# Swapping side chains in a minibinder for a HicB family antitoxin

The target is a type II toxin-antitoxin system HicB family antitoxin from Chloroflexota.

Target sequence: MDMFVFTGLLWKEDDEYSALCPELDVASQGKTLAEARENLLEAASIHIEGSFEDGLPYARPVPSSEDPRNVFPSEALKIFKFKVNVAVKVYA

Starting binder sequence: DELTILPNEIMTVEELERRIREVFPDEDEVRFVLEMPSGTVVDLFYKLRKDGEPPSLLDMNGEIILEFN

The two are predicted to dock like this:
């Protein structure tokens, strides 16, 4: 499992596009696929930083039976991976 | 005595722990200092995988933030 790599789902709703990151439980919308994806990346970064500020977990495993990827497979336009760029320094 | 993981590096938990053990061979818990894309710095601890327990991130109070299965 990668620590800061997540899954994005994109689909069309009415006259706009929606995106979801299941691992972070964040969603976004846009008038284009690119806009929805860009908004998802931004939402993910904000969510992770806010979770750390609040002392809350930024992500949780999603059970496959409840995973939108398994519920939405016929409606998803794209499934993609994205990374939030976090640098880590480790000390003993 | 530090290990740096660059923002553009993608690393599994298994590879991360291998690198940690190479630098800190007898440690079960290490300090993680994160730099977010915004530049915000976050101080955490990381507990390495041990028999029967998943690895985890801990806050500065020792509370589990996240477990990696």
């Amino acid at each position: 499992m990668d620590m800061f790599v997540f899954t994005g789902l994109l689909w069309k709703e009415d006259d706009e596009y929606s995106a979801l990151c299941p691992e972070l439980d964040v969603a976004s919308q846009g008038k284009t696929l690119a806009e929805a994806r860009e908004n998802l990346l931004e939402a993910a970064s904000i969510h992770i930083e806010g979770s750390f500020e609040d002392g809350l977990p930024y992500a949780r495993p999603v059970p496959s039976s409840e995973d939108p990827r398994n519920v939405f497979p016929s409606e998803a336009l794209k499934i993609f991976k994205f990374k939030v760029n976090v640098a880590v320094k480790v000390y003993a | 005595d530090e290990l740096t993981i660059l923002p553009n590096e993608i690393m599994t938990v298994e590879e991360l722990e291998r690198r940690i053990r190479e630098v800190f061979p007898d440690e079960d818990e290490v300090r993680f200092v994160l730099e977010m894309p915004s530049g915000t710095v976050v101080d955490l601890f990381y507990k390495l995988r041990k028999d029967g327990e998943p690895p985890s991130l801990l806050d500065m109070n020792g509370e589990i933030i996240l477990e990696f299965n």

All structures, and all judgments of whether a swap helps, hurts or preserves binding, are computed rather than measured.

## F68H

Phe68, in the binder's C-terminal loop, rests against the target's Met1 and Met3. In the prediction, F68H seems to diminish affinity. Histidine reaches the same methionines, so the contacts alone don't explain the drop, though its polar ring may suit these greasy neighbours less well. The starting design remains the running best.

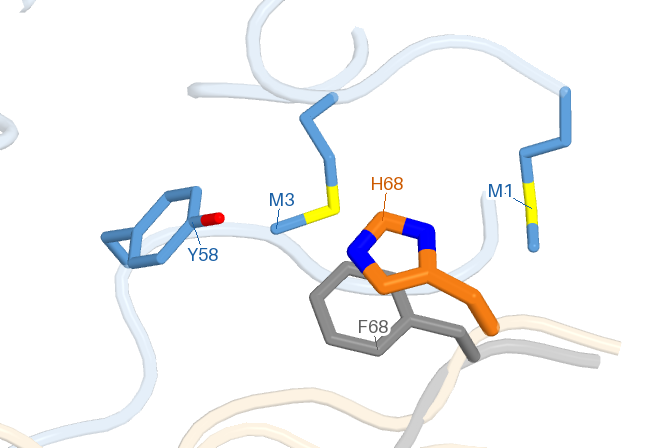
F68H beside target Met1, Met3 and Tyr58, with the old side chain gray, the new one orange and the target's residues blue. The close-ups each come from a single predicted structure, whose polar contacts are dashed; the description keeps to bonds found in a majority of the models.

## L57F

Leu57, on the binder's fourth strand, only grazes target Tyr58. For L57F, the computed call is improved binding relative to the running best. Phenylalanine meets the target's Met3, Phe4, Phe52 and Tyr58, probably filling a hydrophobic space that leucine is too small to span. The swap is carried forward.

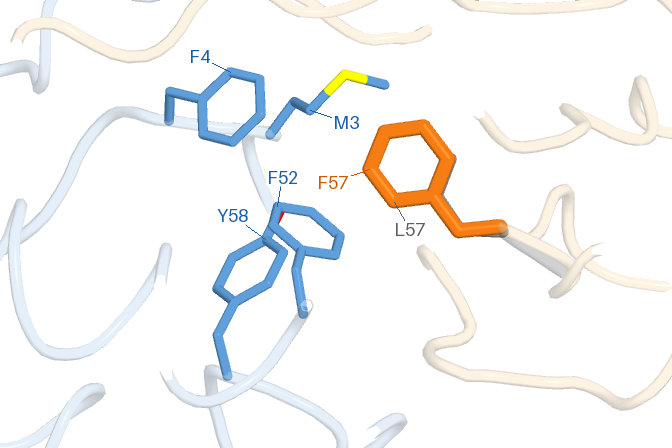
L57F with target Met3, Phe4, Phe52 and Tyr58.

## S38N

Ser38 sits in a binder loop and hydrogen bonds to Glu49 on a target helix. Introducing S38N decreases the binder's predicted affinity. Asparagine keeps that bond, while elsewhere binder Tyr46 and Leu66 lose touch with target Met3 and Met1, respectively. The larger side chain may nudge the fit, but the cause is unclear. Serine stays.

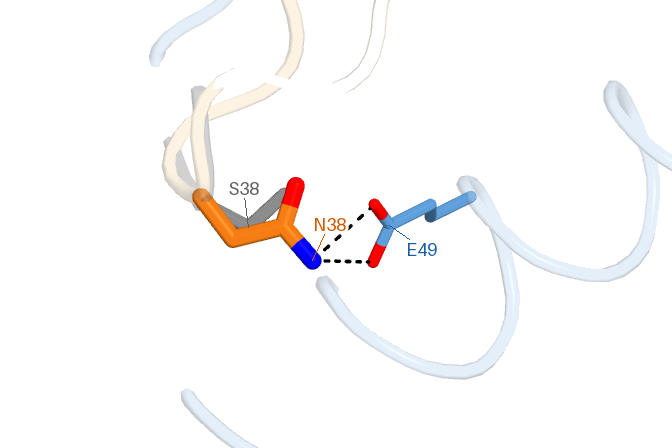
S38N next to target Glu49.

## E35Q

Glu35, on the binder's second strand, pairs its backbone with that of target Ala87. If E35Q is introduced, binding is expected to stay about the same. Glutamine makes the same backbone hydrogen bond, suggesting that the charge matters little here. The swap is not kept.

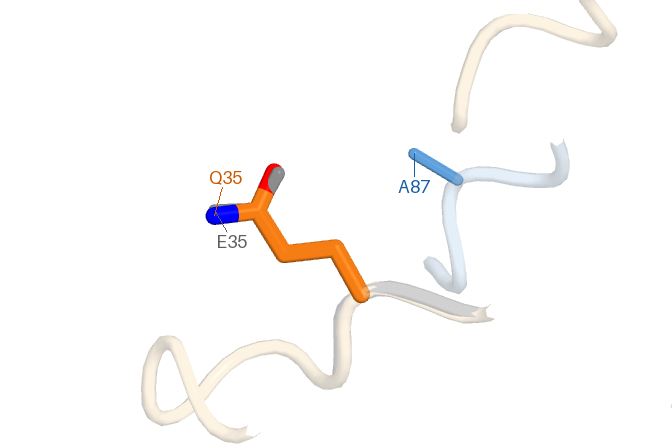
E35Q next to target Ala87.

## F24L

The binder's loop residue Phe24 lies against Val90, Tyr91 and Ala92 at the end of the target chain. F24L seems to leave modelled affinity intact. Leucine retains only Ala92, so the ring's wider reach at this edge appears dispensable. The running best keeps Phe24.

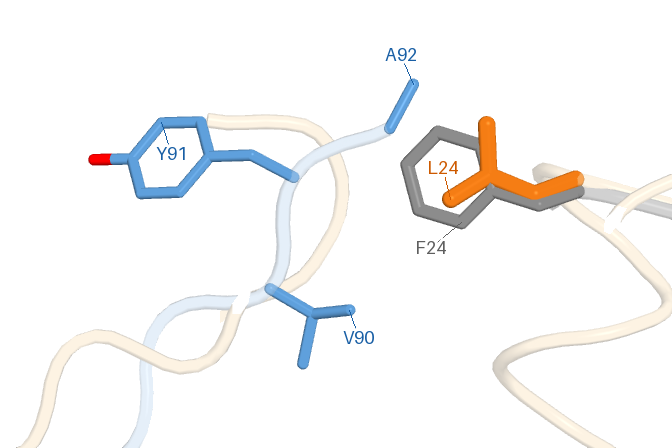
F24L with target Val90, Tyr91 and Ala92.

## F68H alongside Phe57

This variant repeats the swap at binder Phe68, which still contacts target Met1 and Met3, now with Phe57 in the binder. Predicted binding comes out weakened relative to the running best. Histidine only brushes Met1, and binder Phe32 and Tyr46 lose their hold on Met3. Binder Phe57 also parts from target Phe4, hinting that a polar ring loosens the surrounding hydrophobic cluster. Phe68 stays.

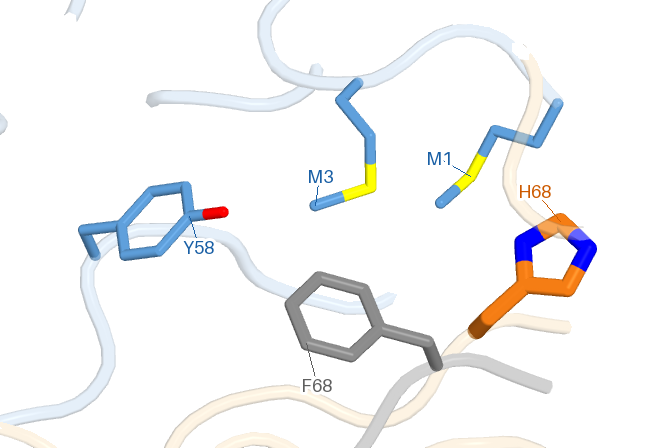
F68H with target Met1, Met3 and Tyr58.

## M11E

Met11, in a binder loop, has no consistent contact with the target. Introducing M11E increases predicted affinity. Glutamate lies against target Lys83 and forms a salt bridge with it. The likely benefit is that an idle side chain now offers a complementary charge, although nearby loop contacts also rearrange. The running best becomes L57F/M11E.

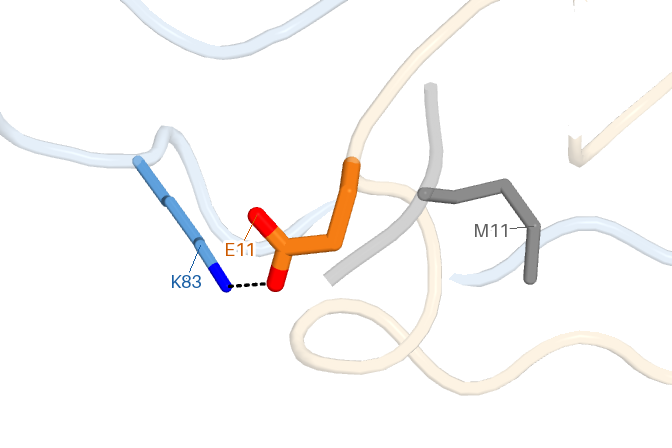
M11E next to target Lys83.

## V33R

On the binder's second strand, Val33 shares a backbone hydrogen bond with target Lys89 and leans on target Tyr91. If V33R is introduced, binding is expected to weaken. Arginine preserves the backbone pairing but replaces the packing against Tyr91 with a hydrogen bond. That may be a poor trade, since valine favors strands and a long, flexible side chain is costly to pin down. Valine stays.

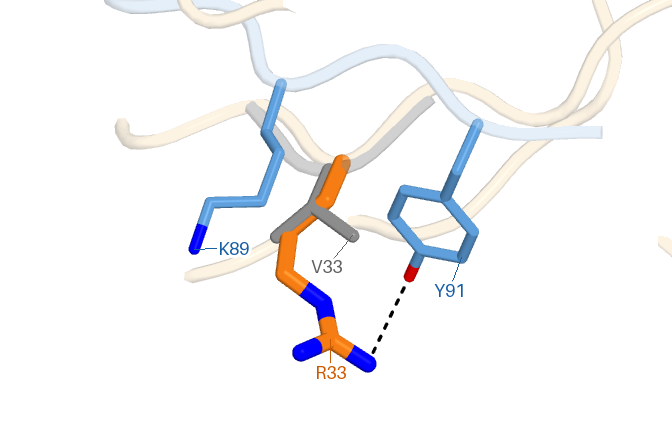
V33R with target Lys89 and Tyr91.

## F32H

Next door on the binder, Phe32 touches both ends of the target chain, at Met3, Val88 and Val90. F32H seems to diminish predicted affinity sharply. Histidine keeps the valines but loses Met3, as does binder Tyr46. A smaller, polar ring is probably ill suited to bridging these nonpolar side chains, and the swap is dropped.

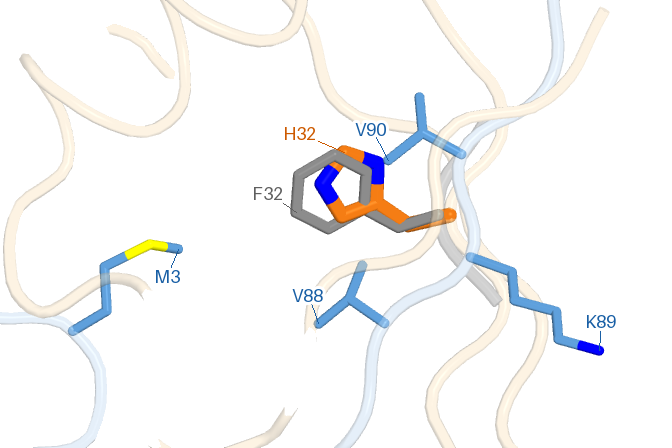
F32H with target Met3, Val88, Lys89 and Val90.

## V13P

Val13, in the binder's first helix, makes glancing contact with target Met1, Asp2 and Met3. The computed call for V13P is weaker binding than the running best. Proline still skims the methionines, but binder Phe32 loses Met3. Proline's rigid backbone and missing amide hydrogen may hinder the fit against the target's N-terminus. Valine is retained.

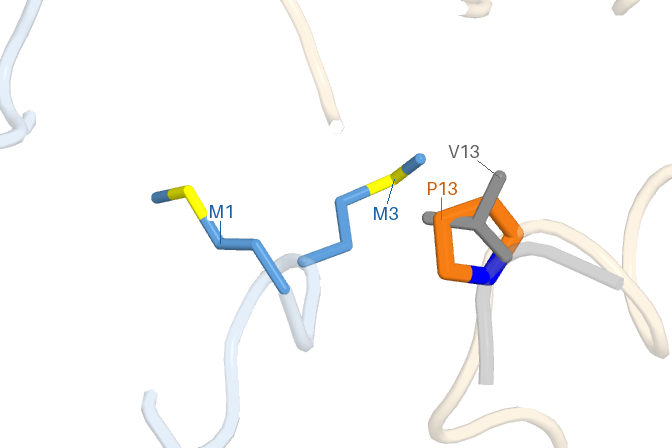
V13P near target Met1 and Met3.

## F57Y

Binder Phe57 nestles among target Met3, Phe4, Phe52 and Tyr58, and tyrosine adds just a hydroxyl to its ring. Introducing F57Y greatly decreases predicted affinity. The new ring loses Phe4, and binder Leu66 slips off target Pro57. The hydroxyl plausibly crowds the site or is buried without a hydrogen-bond partner. Phe57 stays.

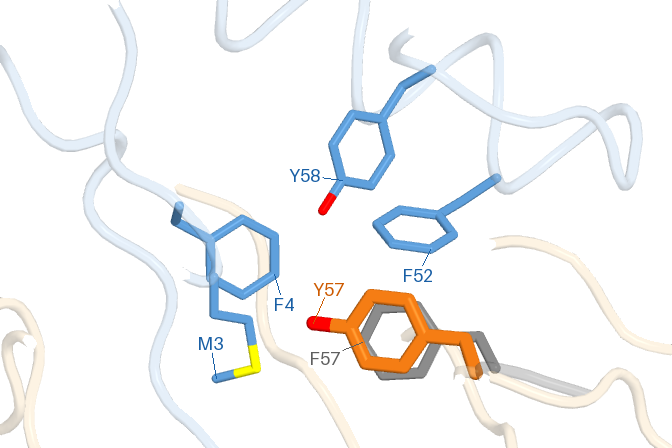
F57Y with target Met3, Phe4, Phe52 and Tyr58.

## I10V

The binder's loop residue Ile10 lightly touches target Val5. If I10V is introduced, binding is predicted to stay about the same. Valine instead grazes target Lys83, so this position looks peripheral. Binder Glu11 also loses its salt bridge to Lys83 at no apparent cost, a caution against crediting that bridge with the whole gain from M11E. The swap is not adopted.

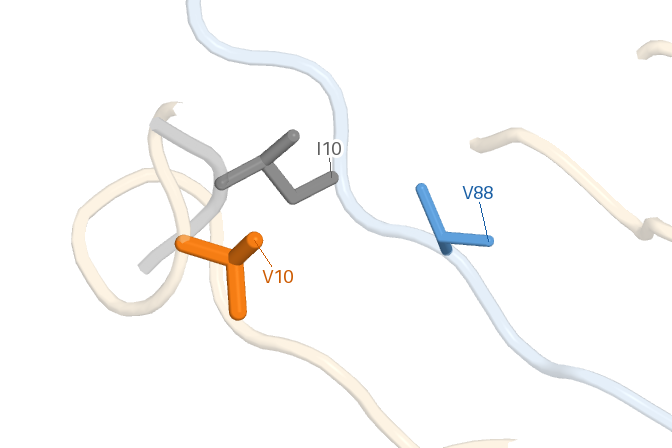
I10V with target Val88.

## F68L

Here leucine replaces binder Phe68, the ring lying against target Met1 and Met3. F68L seems to cut modelled affinity steeply. Leucine holds only Met1, while binder Phe32 loses Met3 and binder Met36 loses target Phe52. Together with the histidine variants, this suggests that the position needs a side chain that is both large and nonpolar. Phe68 remains.

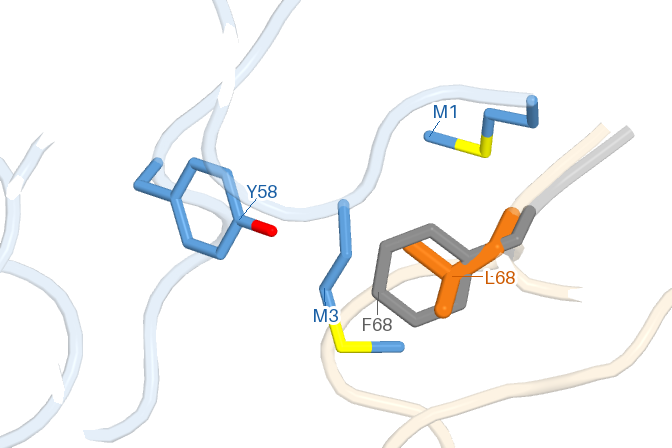
F68L with target Met1, Met3 and Tyr58.

## M36R

Met36, on the binder's second strand, tucks against target Val86 and the target's helix residues Ile48, Glu49 and Phe52. For M36R, predicted binding is far weaker than for the running best. The complex cannot be modelled reliably, so there are no new contacts to interpret. One guess is that burying a charge in this mostly hydrophobic spot costs more than Glu49 could repay. Methionine stays.

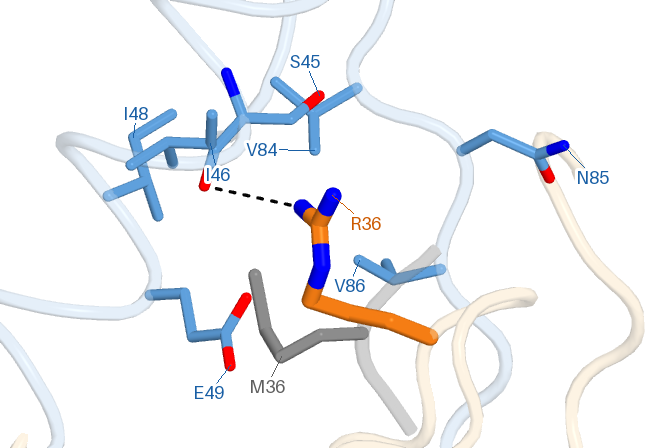
M36R with target residues including Ile48, Glu49, Val84 and Val86.

## F57L

This variant returns binder Phe57, in contact with target Met3, Phe4, Phe52 and Tyr58, to its original leucine. Introducing F57L decreases predicted affinity. Leucine reaches only Phe52, supporting the idea that phenylalanine fills this site better. The running best is still L57F/M11E.

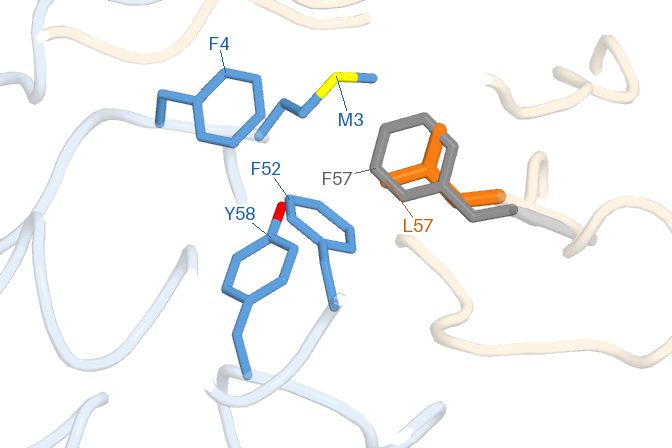
F57L with target Met3, Phe4, Phe52 and Tyr58.

## L66Q

Leu66, on the binder's fifth strand, sits against target Met1, Pro57 and Tyr58. If L66Q is introduced, binding is expected to improve. Glutamine keeps those contacts and hydrogen bonds to the backbone of target Tyr58 and Ala59, while binder Phe68 gains contact with Tyr58. The amide probably helps by satisfying polar groups in this target loop, which leucine cannot do. The swap joins the running best.

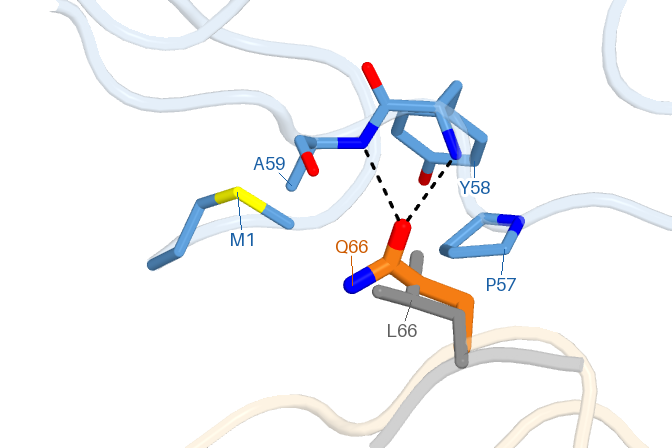
L66Q with target Met1, Pro57, Tyr58 and Ala59.

## F32L

Binder Phe32, spanning target Met3, Val88 and Val90, now becomes leucine. In the prediction, F32L seems to diminish affinity. Leucine touches only Val90, and binder Tyr46 again loses Met3. As with histidine, the replacement apparently cannot link the two ends of the target chain, so Phe32 stays.

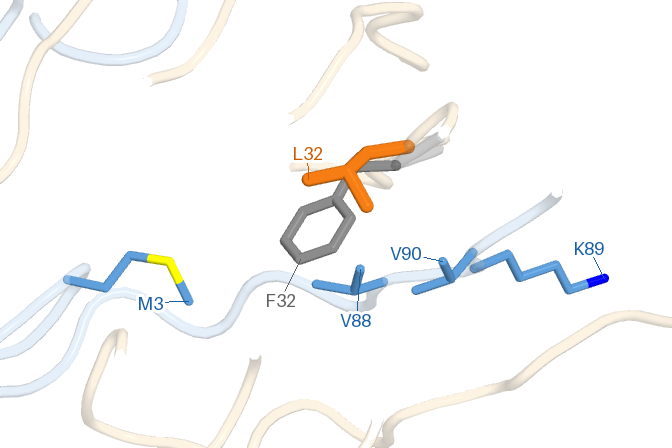
F32L with target Met3, Val88, Lys89 and Val90.

## The final design: M11E/L57F/L66Q

The best design overall carries M11E/L57F/L66Q. It is predicted to bind far better than the start, and its interface is modelled with confidence.

Final binder sequence: DELTILPNEIETVEELERRIREVFPDEDEVRFVLEMPSGTVVDLFYKLRKDGEPPSFLDMNGEIIQEFN

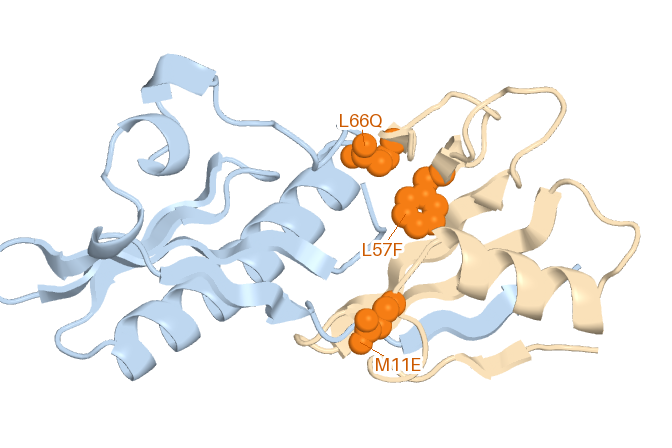
The whole final complex, with the target pale blue, the binder pale orange and the side chains that differ from the start as orange spheres.

## What this target wants from a binder

The predictions favor a binder that pairs backbones with the target's C-terminal strand, from Ala87 to Tyr91, and covers the hydrophobic surface around target Met3, Phe52 and Tyr58. Phenylalanine is preferred at binder positions 32, 57 and 68, all of which touch Met3. Methionine at binder position 36 suits the target helix, and valine at 33 suits target Tyr91.

Polar side chains are favored where they find partners without giving up packing: binder Gln66 at the backbone of target Tyr58 and Ala59, binder Glu11 near target Lys81 and Lys83, and the binder's small Ser38 at target Glu49. Binder positions 10, 24 and 35 tolerate the conservative swaps tried.

On the binder, the predictions argue against histidine or leucine at 32 and 68, leucine or tyrosine at 57, arginine at 33 or 36, asparagine at 38 and proline at 13. The steepest predicted losses come from adding polarity or removing bulk where the binder meets the target's hydrophobic surface.